HypC is a small *Escherichia coli* protein that helps hydrogenases mature. The site considered here spans a strand-and-loop surface near its amino terminus and a helical stretch where hydrophobic and acidic side chains mix.

Target sequence: CIGVPGQIRTIDGNQAKVDVCGIQRDVDLTLVGSCDENGQPRVGQWVLVHVGFAMSVINEAEARDTLDALQNMFDVEPDVGALLYGEEK

The starting design was a 78-residue minibinder that met this site with two helices.

Starting sequence: SRRERDRRIRRIFETNIRAAERSVRKLEKDPSSPEAREELELLEDVKAGFLSLASRPGTPELVRLIRESYDALIARLQ

The predicted pose of the binder on its target:
């Protein structure tokens, strides 16, 4: 499984609900923190998610470009989901 | 086509590797920290994921790029 963009919807402590391609996942924010450098909660921000962890914060342009490539791969190879997301999409 | 597939994989990989480099830059200052150790594990797993994806009819150049890029980051946390 690789790092896949998700948008943070809600945060409770160091745990978040993150939207990954239309599916809401429980994601640990310990590595990136629940607040940014300015002390603002990361709700609405984008992260790369790997197996329940947010690996990195990414900007919206990076997220959209990556999601486009992922969607196009899934459209032509529907069985690739396990390789991308670690489980059926 | 194989070229289109390689281009898509490369786009996804480039976002992943750029973001990983940013994380490693912060964490390499204290490689023994729990955060650096966790990042190391995640890098190993994501490397394996991209190698698996790229090995389904891809070019040797893409496979080499993925391997070399992640190995360089992993080395910085060891």

Every structure and outcome below was computed, and none was measured in an experiment. Each round altered the current lead, initially the starting design, and was judged against it.

## Round 1: p.Glu35Tyr

Glu35, on the binder's second helix, rested against target Leu31. Replacing it with tyrosine was predicted to be neutral, so the starting design stayed. The ring reached target Thr30 as well as Leu31, but binder Glu38 lost its contacts with target Leu31 and Phe53, perhaps cancelling the gain.

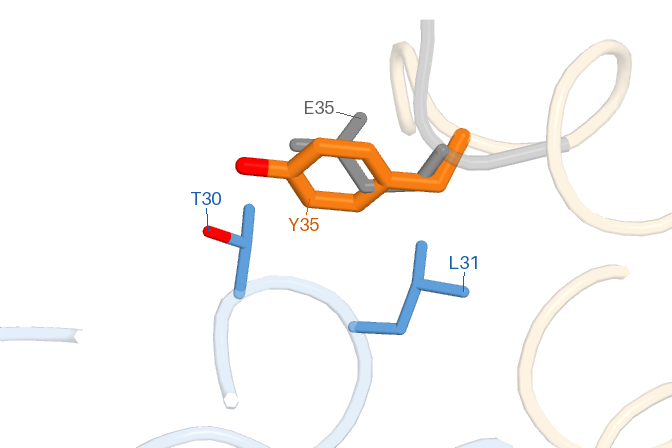
The p.Glu35Tyr change, with the old side chain in gray, the new one in orange, and target Thr30 and Leu31 in blue. Throughout, dashed lines are the polar contacts of just the one model drawn; the description keeps to bonds found in a majority of the models.

## Round 2: p.Leu53Val/p.Arg56Trp

Further along helix 2, Leu53 nestled against target Met73, Leu83 and Leu84, while binder Arg56 touched Leu83 and formed salt bridges with target Glu77 and Asp79. Predicted binding was weaker, and the pair was dropped. Valine reached only Leu83, and tryptophan merely lay against Glu77. Reduced hydrophobic contact, lost charge pairing or both could have been responsible.

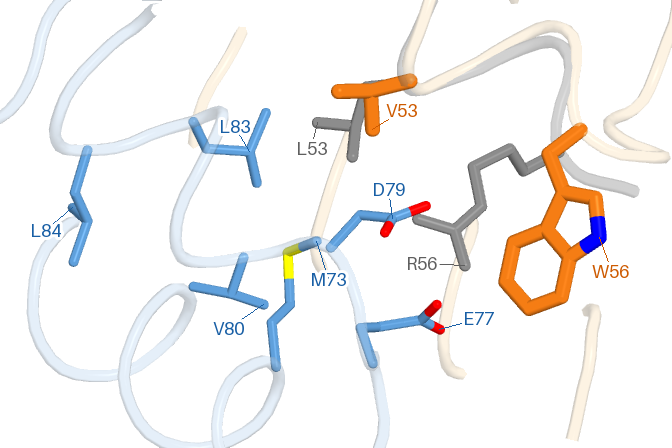
The p.Leu53Val/p.Arg56Trp changes beside target Met73, Glu77, Asp79, Leu83 and Leu84.

## Round 3: p.Arg5Met

On the binder's first helix, Arg5 formed a salt bridge with target Glu77. Methionine left predicted binding about the same and was not kept. It touched target Met73 and Glu77, so nonpolar contact may have compensated for the missing charge.

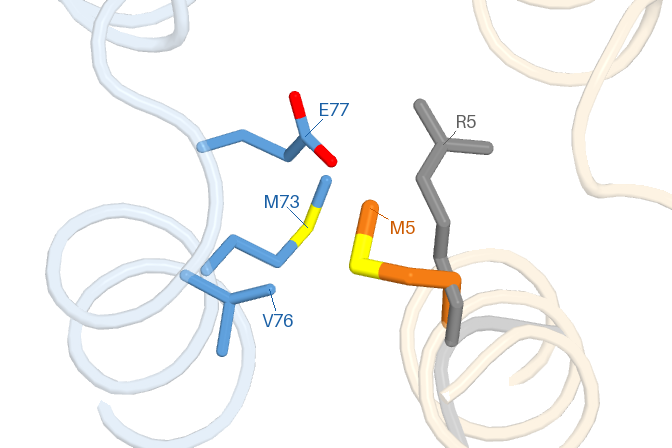
The p.Arg5Met change near target Met73, Val76 and Glu77.

## Round 4: p.Val46Arg

Val46, midway along binder helix 2, sat against target Ile2, His50 and Met55. With arginine there, the modelled interface deteriorated, and valine stayed. Arginine hydrogen-bonded to His50 but lost Ile2, while binder Ala19, Arg22 and Ser23 each gave up a polar contact. Accommodating a long, charged side chain probably disturbed the neighbouring helix's fit.

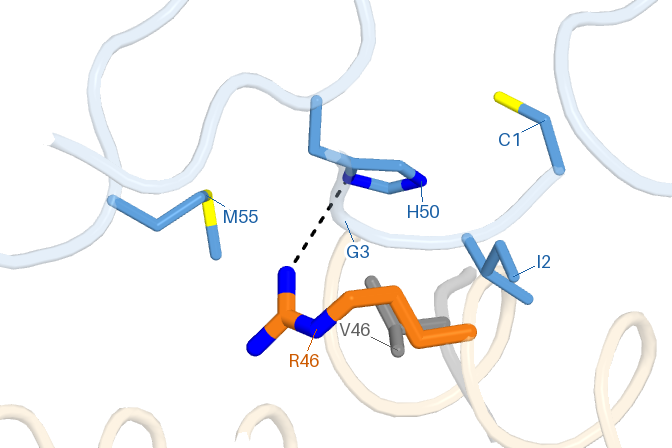
The p.Val46Arg change among target Ile2, His50 and Met55.

## Round 5: p.Arg5Lys/p.Asp45Phe

Binder Arg5 paired with target Glu77, and Asp45 on helix 2 leaned on target His50. Changing both was predicted to be strongly deleterious, and neither change was retained. The binder could no longer be placed reliably, so contacts offered no explanation. Swapping a small acid for a bulky ring was the more drastic chemistry, but neither change was tested alone.

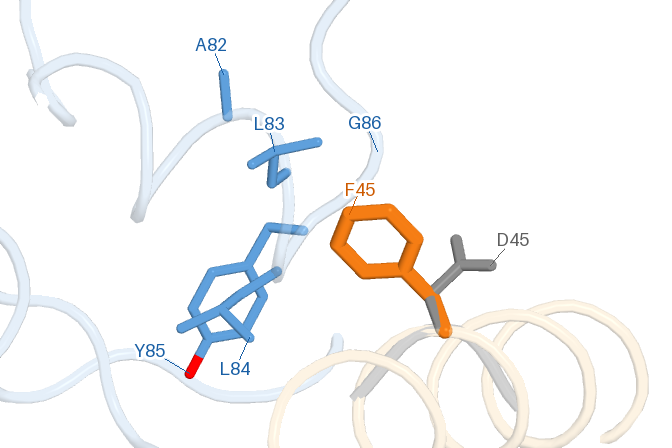
The p.Asp45Phe change, with the old binder overlaid on the new pose, near target Leu83, Leu84 and Tyr85.

## Round 6: p.Glu39Tyr

Glu39 on binder helix 2 only grazed target Leu31 and Met55. Predicted binding was stronger with tyrosine, and this variant became the current lead. Tyr39 lay against Met55 and hydrogen-bonded to its backbone and to target Ser56. The gain likely came from anchoring a previously underused position to the target's strand.

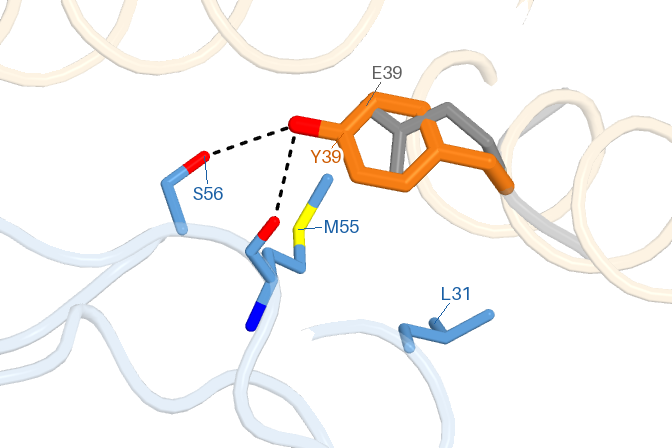
The p.Glu39Tyr change facing target Leu31, Met55 and Ser56.

## Round 7: p.Asn16Phe

Asn16 on binder helix 1 hydrogen-bonded to the backbone of target Gly3. The modelled interface held level with phenylalanine, which was not adopted. The ring touched target Ile2, Gly3 and Leu48, apparently an even trade of a hydrogen bond for hydrophobic contact.

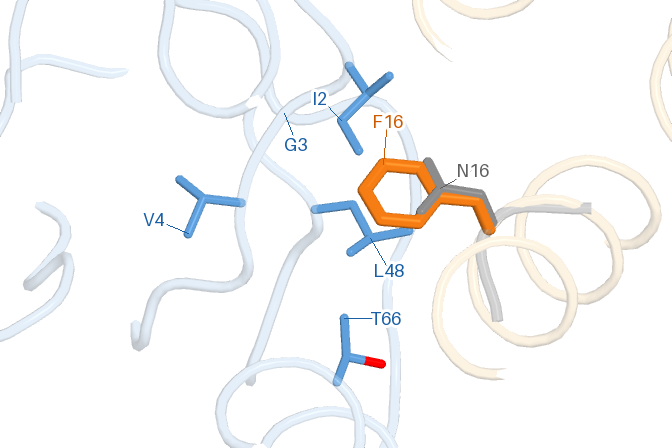
The p.Asn16Phe change beside target Ile2, Gly3 and Leu48.

## Round 8: p.Arg8Leu/p.Glu38Lys

Binder Arg8, on helix 1, touched target Asn72 and Met73; binder Glu38, on helix 2, touched target Leu31 and Phe53. The pair was predicted to be slightly beneficial and joined Tyr39 in the current lead. Both positions kept their partners, Leu8 added target Ala69, and binder Leu43 now met target Met55. Leucine plausibly suited the largely nonpolar patch around Ala69, though its effect could not be separated from the charge reversal.

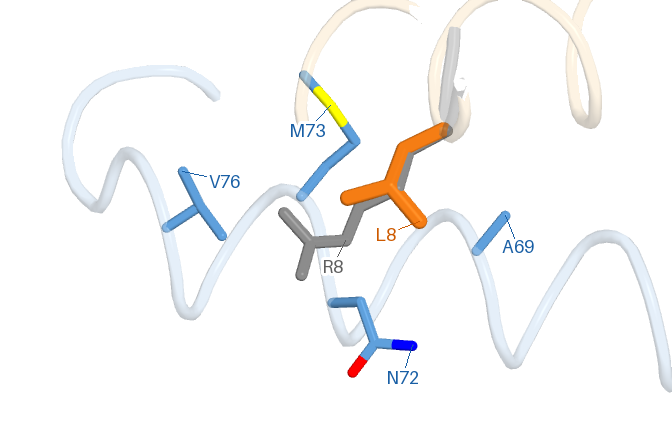
The p.Arg8Leu change against target Ala69, Asn72, Met73 and Val76.

## Round 9: p.Tyr39Gln

Binder Tyr39 rested on target Met55 and hydrogen-bonded to its backbone and to Ser56. Glutamine made little difference to predicted binding, so tyrosine remained. Of those contacts, Gln39 preserved only the backbone bond, suggesting that this mattered more than the aromatic ring.

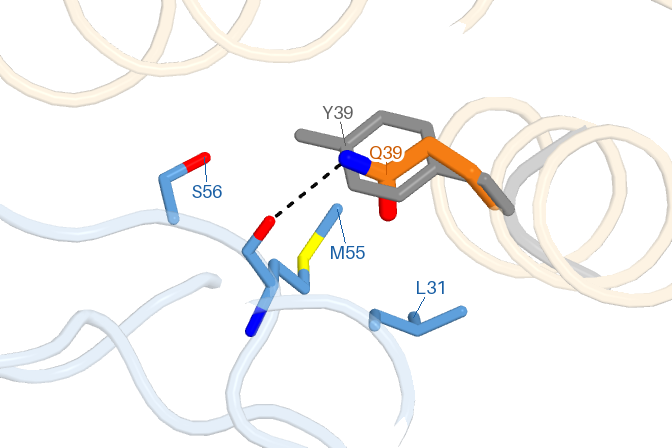
The p.Tyr39Gln change with target Leu31, Met55 and Ser56.

## Round 10: p.Arg11Thr

Arg11 on binder helix 1 made salt bridges with target Asp65 and Asp68, bonded to the Asp65 backbone and touched Ala69. Threonine was predicted to be neutral and was set aside. It retained just the Ala69 contact. The salt bridges may have contributed little, as is common when water competes for them, or new contacts elsewhere may have compensated.

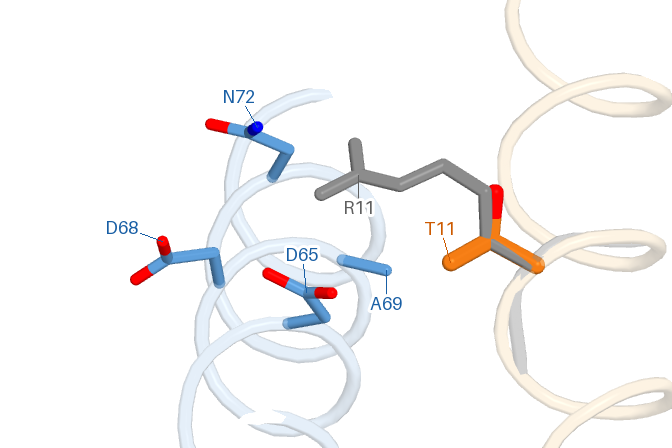
The p.Arg11Thr change opposite target Asp65, Asp68 and Ala69.

## Round 11: p.Ser23Tyr/p.Ser52Val

Ser23 on binder helix 1 hydrogen-bonded to target Ser56 and the Met55 backbone, whereas Ser52 on helix 2 scarcely reached target Leu83. Together the changes were predicted to be deleterious, and both serines stayed. Tyr23 engaged target Leu31 and Val32 instead, and binder Ala19 and Tyr39 lost their bonds to Ser56. Val52 remained peripheral, making disruption along the strand the likelier, though unproven, cause.

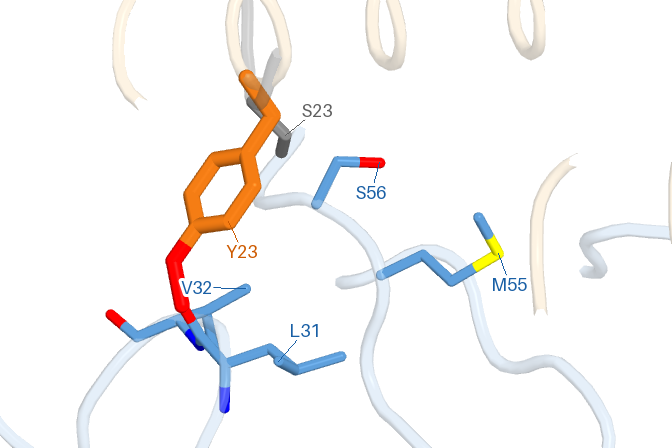
The p.Ser23Tyr change among target Leu31, Val32, Met55 and Ser56.

## Round 12: p.Pro57Tyr

Pro57, at the end of binder helix 2, had no consistent contact with the target. The modelled interface improved slightly with tyrosine, which entered the current lead. Tyr57 settled against target Met73, Glu77, Val80 and Leu83 and hydrogen-bonded to Glu77. A ring with a polar tip seemed well matched to this hydrophobic patch with an acidic edge.

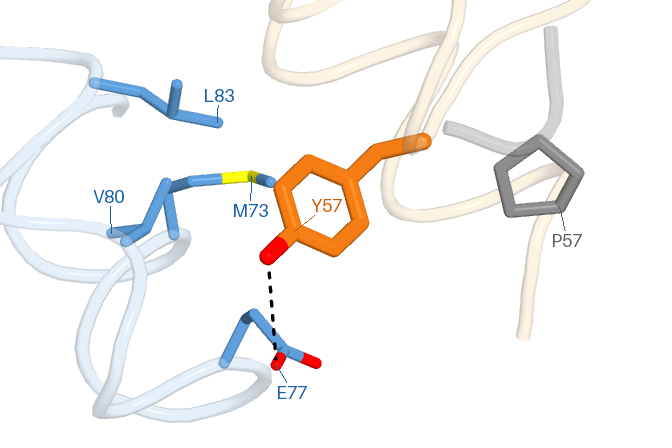
The p.Pro57Tyr change, with the old binder overlaid on the new pose, beside target Met73, Glu77, Val80 and Leu83.

## Round 13: p.Arg5Met

Binder Arg5 now touched target Met73 and Val76, bonded to the Val76 backbone and paired with Glu77. In this setting, predicted binding was essentially unchanged by methionine, and arginine stayed. Met5 kept the Met73 and Val76 contacts, suggesting that the polar interactions were dispensable.

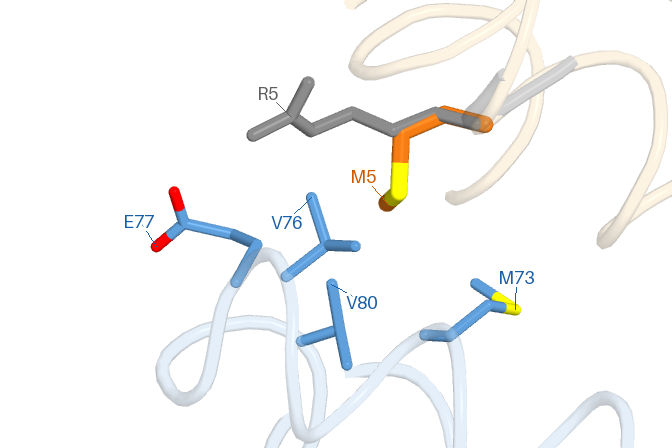
The p.Arg5Met change alongside target Met73, Val76, Glu77 and Val80.

## Round 14: p.Tyr39Ile/p.Leu42Gln

On binder helix 2, Tyr39 bonded to target Met55 and Ser56, and Leu42 lay against target His50, Phe53 and Met55. The double change weakened predicted binding and was discarded. Ile39 touched target Leu31, Phe53 and Met55 without hydrogen bonds, while Gln42 bonded to the His50 backbone but lost Met55. Removing the strand anchor, putting an amide on a hydrophobic surface, or both may explain the decline.

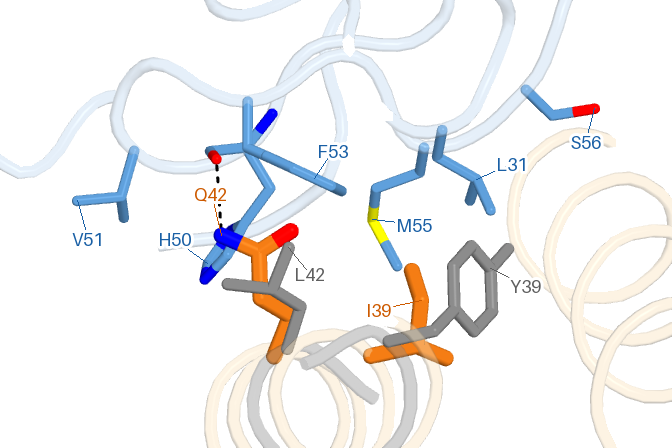
The p.Tyr39Ile/p.Leu42Gln changes near target Leu31, His50, Phe53, Met55 and Ser56.

## Round 15: p.Val46Gln

In the current lead, Val46 contacted target His50 and Met55. Glutamine was predicted to be neutral and was not carried forward. It kept both partners, so arginine's earlier trouble probably reflected its charge or length more than polarity alone.

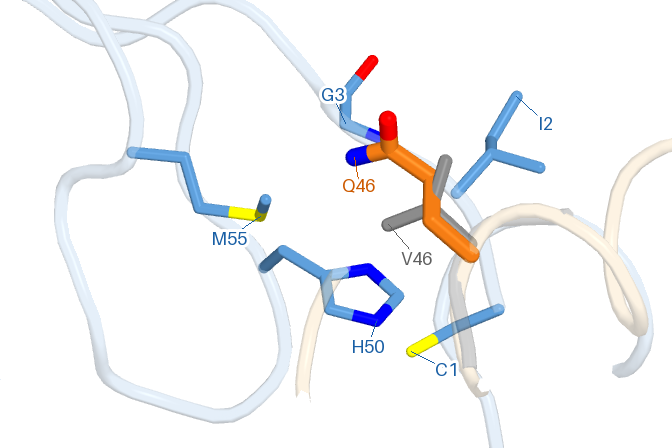
The p.Val46Gln change beside target Ile2, His50 and Met55.

## What the predictions favor

The best design overall came from round 12 and carried p.Arg8Leu/p.Glu38Lys/p.Glu39Tyr/p.Pro57Tyr. Its predicted binding was far stronger than that of the starting design, and its interface was modelled with confidence.

Final sequence: SRRERDRLIRRIFETNIRAAERSVRKLEKDPSSPEARKYLELLEDVKAGFLSLASRYGTPELVRLIRESYDALIARLQ

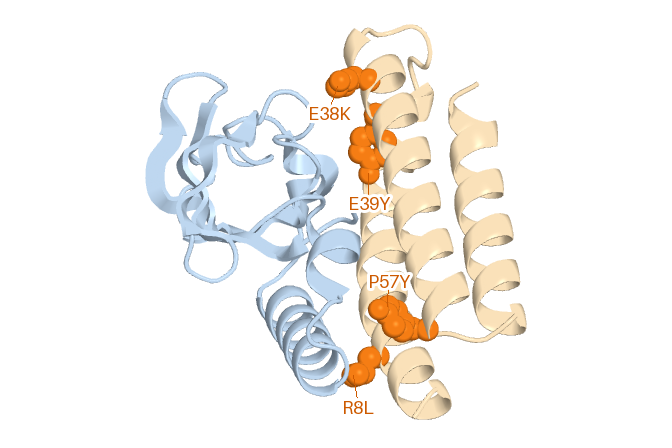
The whole final complex, with the target in pale blue, the binder in pale orange and side chains that differ from the start as orange spheres.

Along the target strand bearing Met55 and Ser56, the predictions favor hydrogen-bonding partners: tyrosine or glutamine at binder position 39, and probably a small serine at 23. Next door, around target His50 and Phe53, they support leucine at binder position 42 and an uncharged residue at 46.

On the target's helical stretch, they favor hydrophobic coverage from binder Ile12, Leu53 and Tyr57, plus Leu8, which was tested only together with Lys38. Charge appeared optional at binder positions 5 and 11, and aromatic rings at 16 and 35 brought no predicted gain.

The predictions argue against arginine at binder position 46 and, most strongly, against combining Lys5 with Phe45. On the evidence of paired changes, they also discourage bulk at 23, exchanging the polar and nonpolar roles of 39 and 42, and shortening Leu53 while replacing Arg56.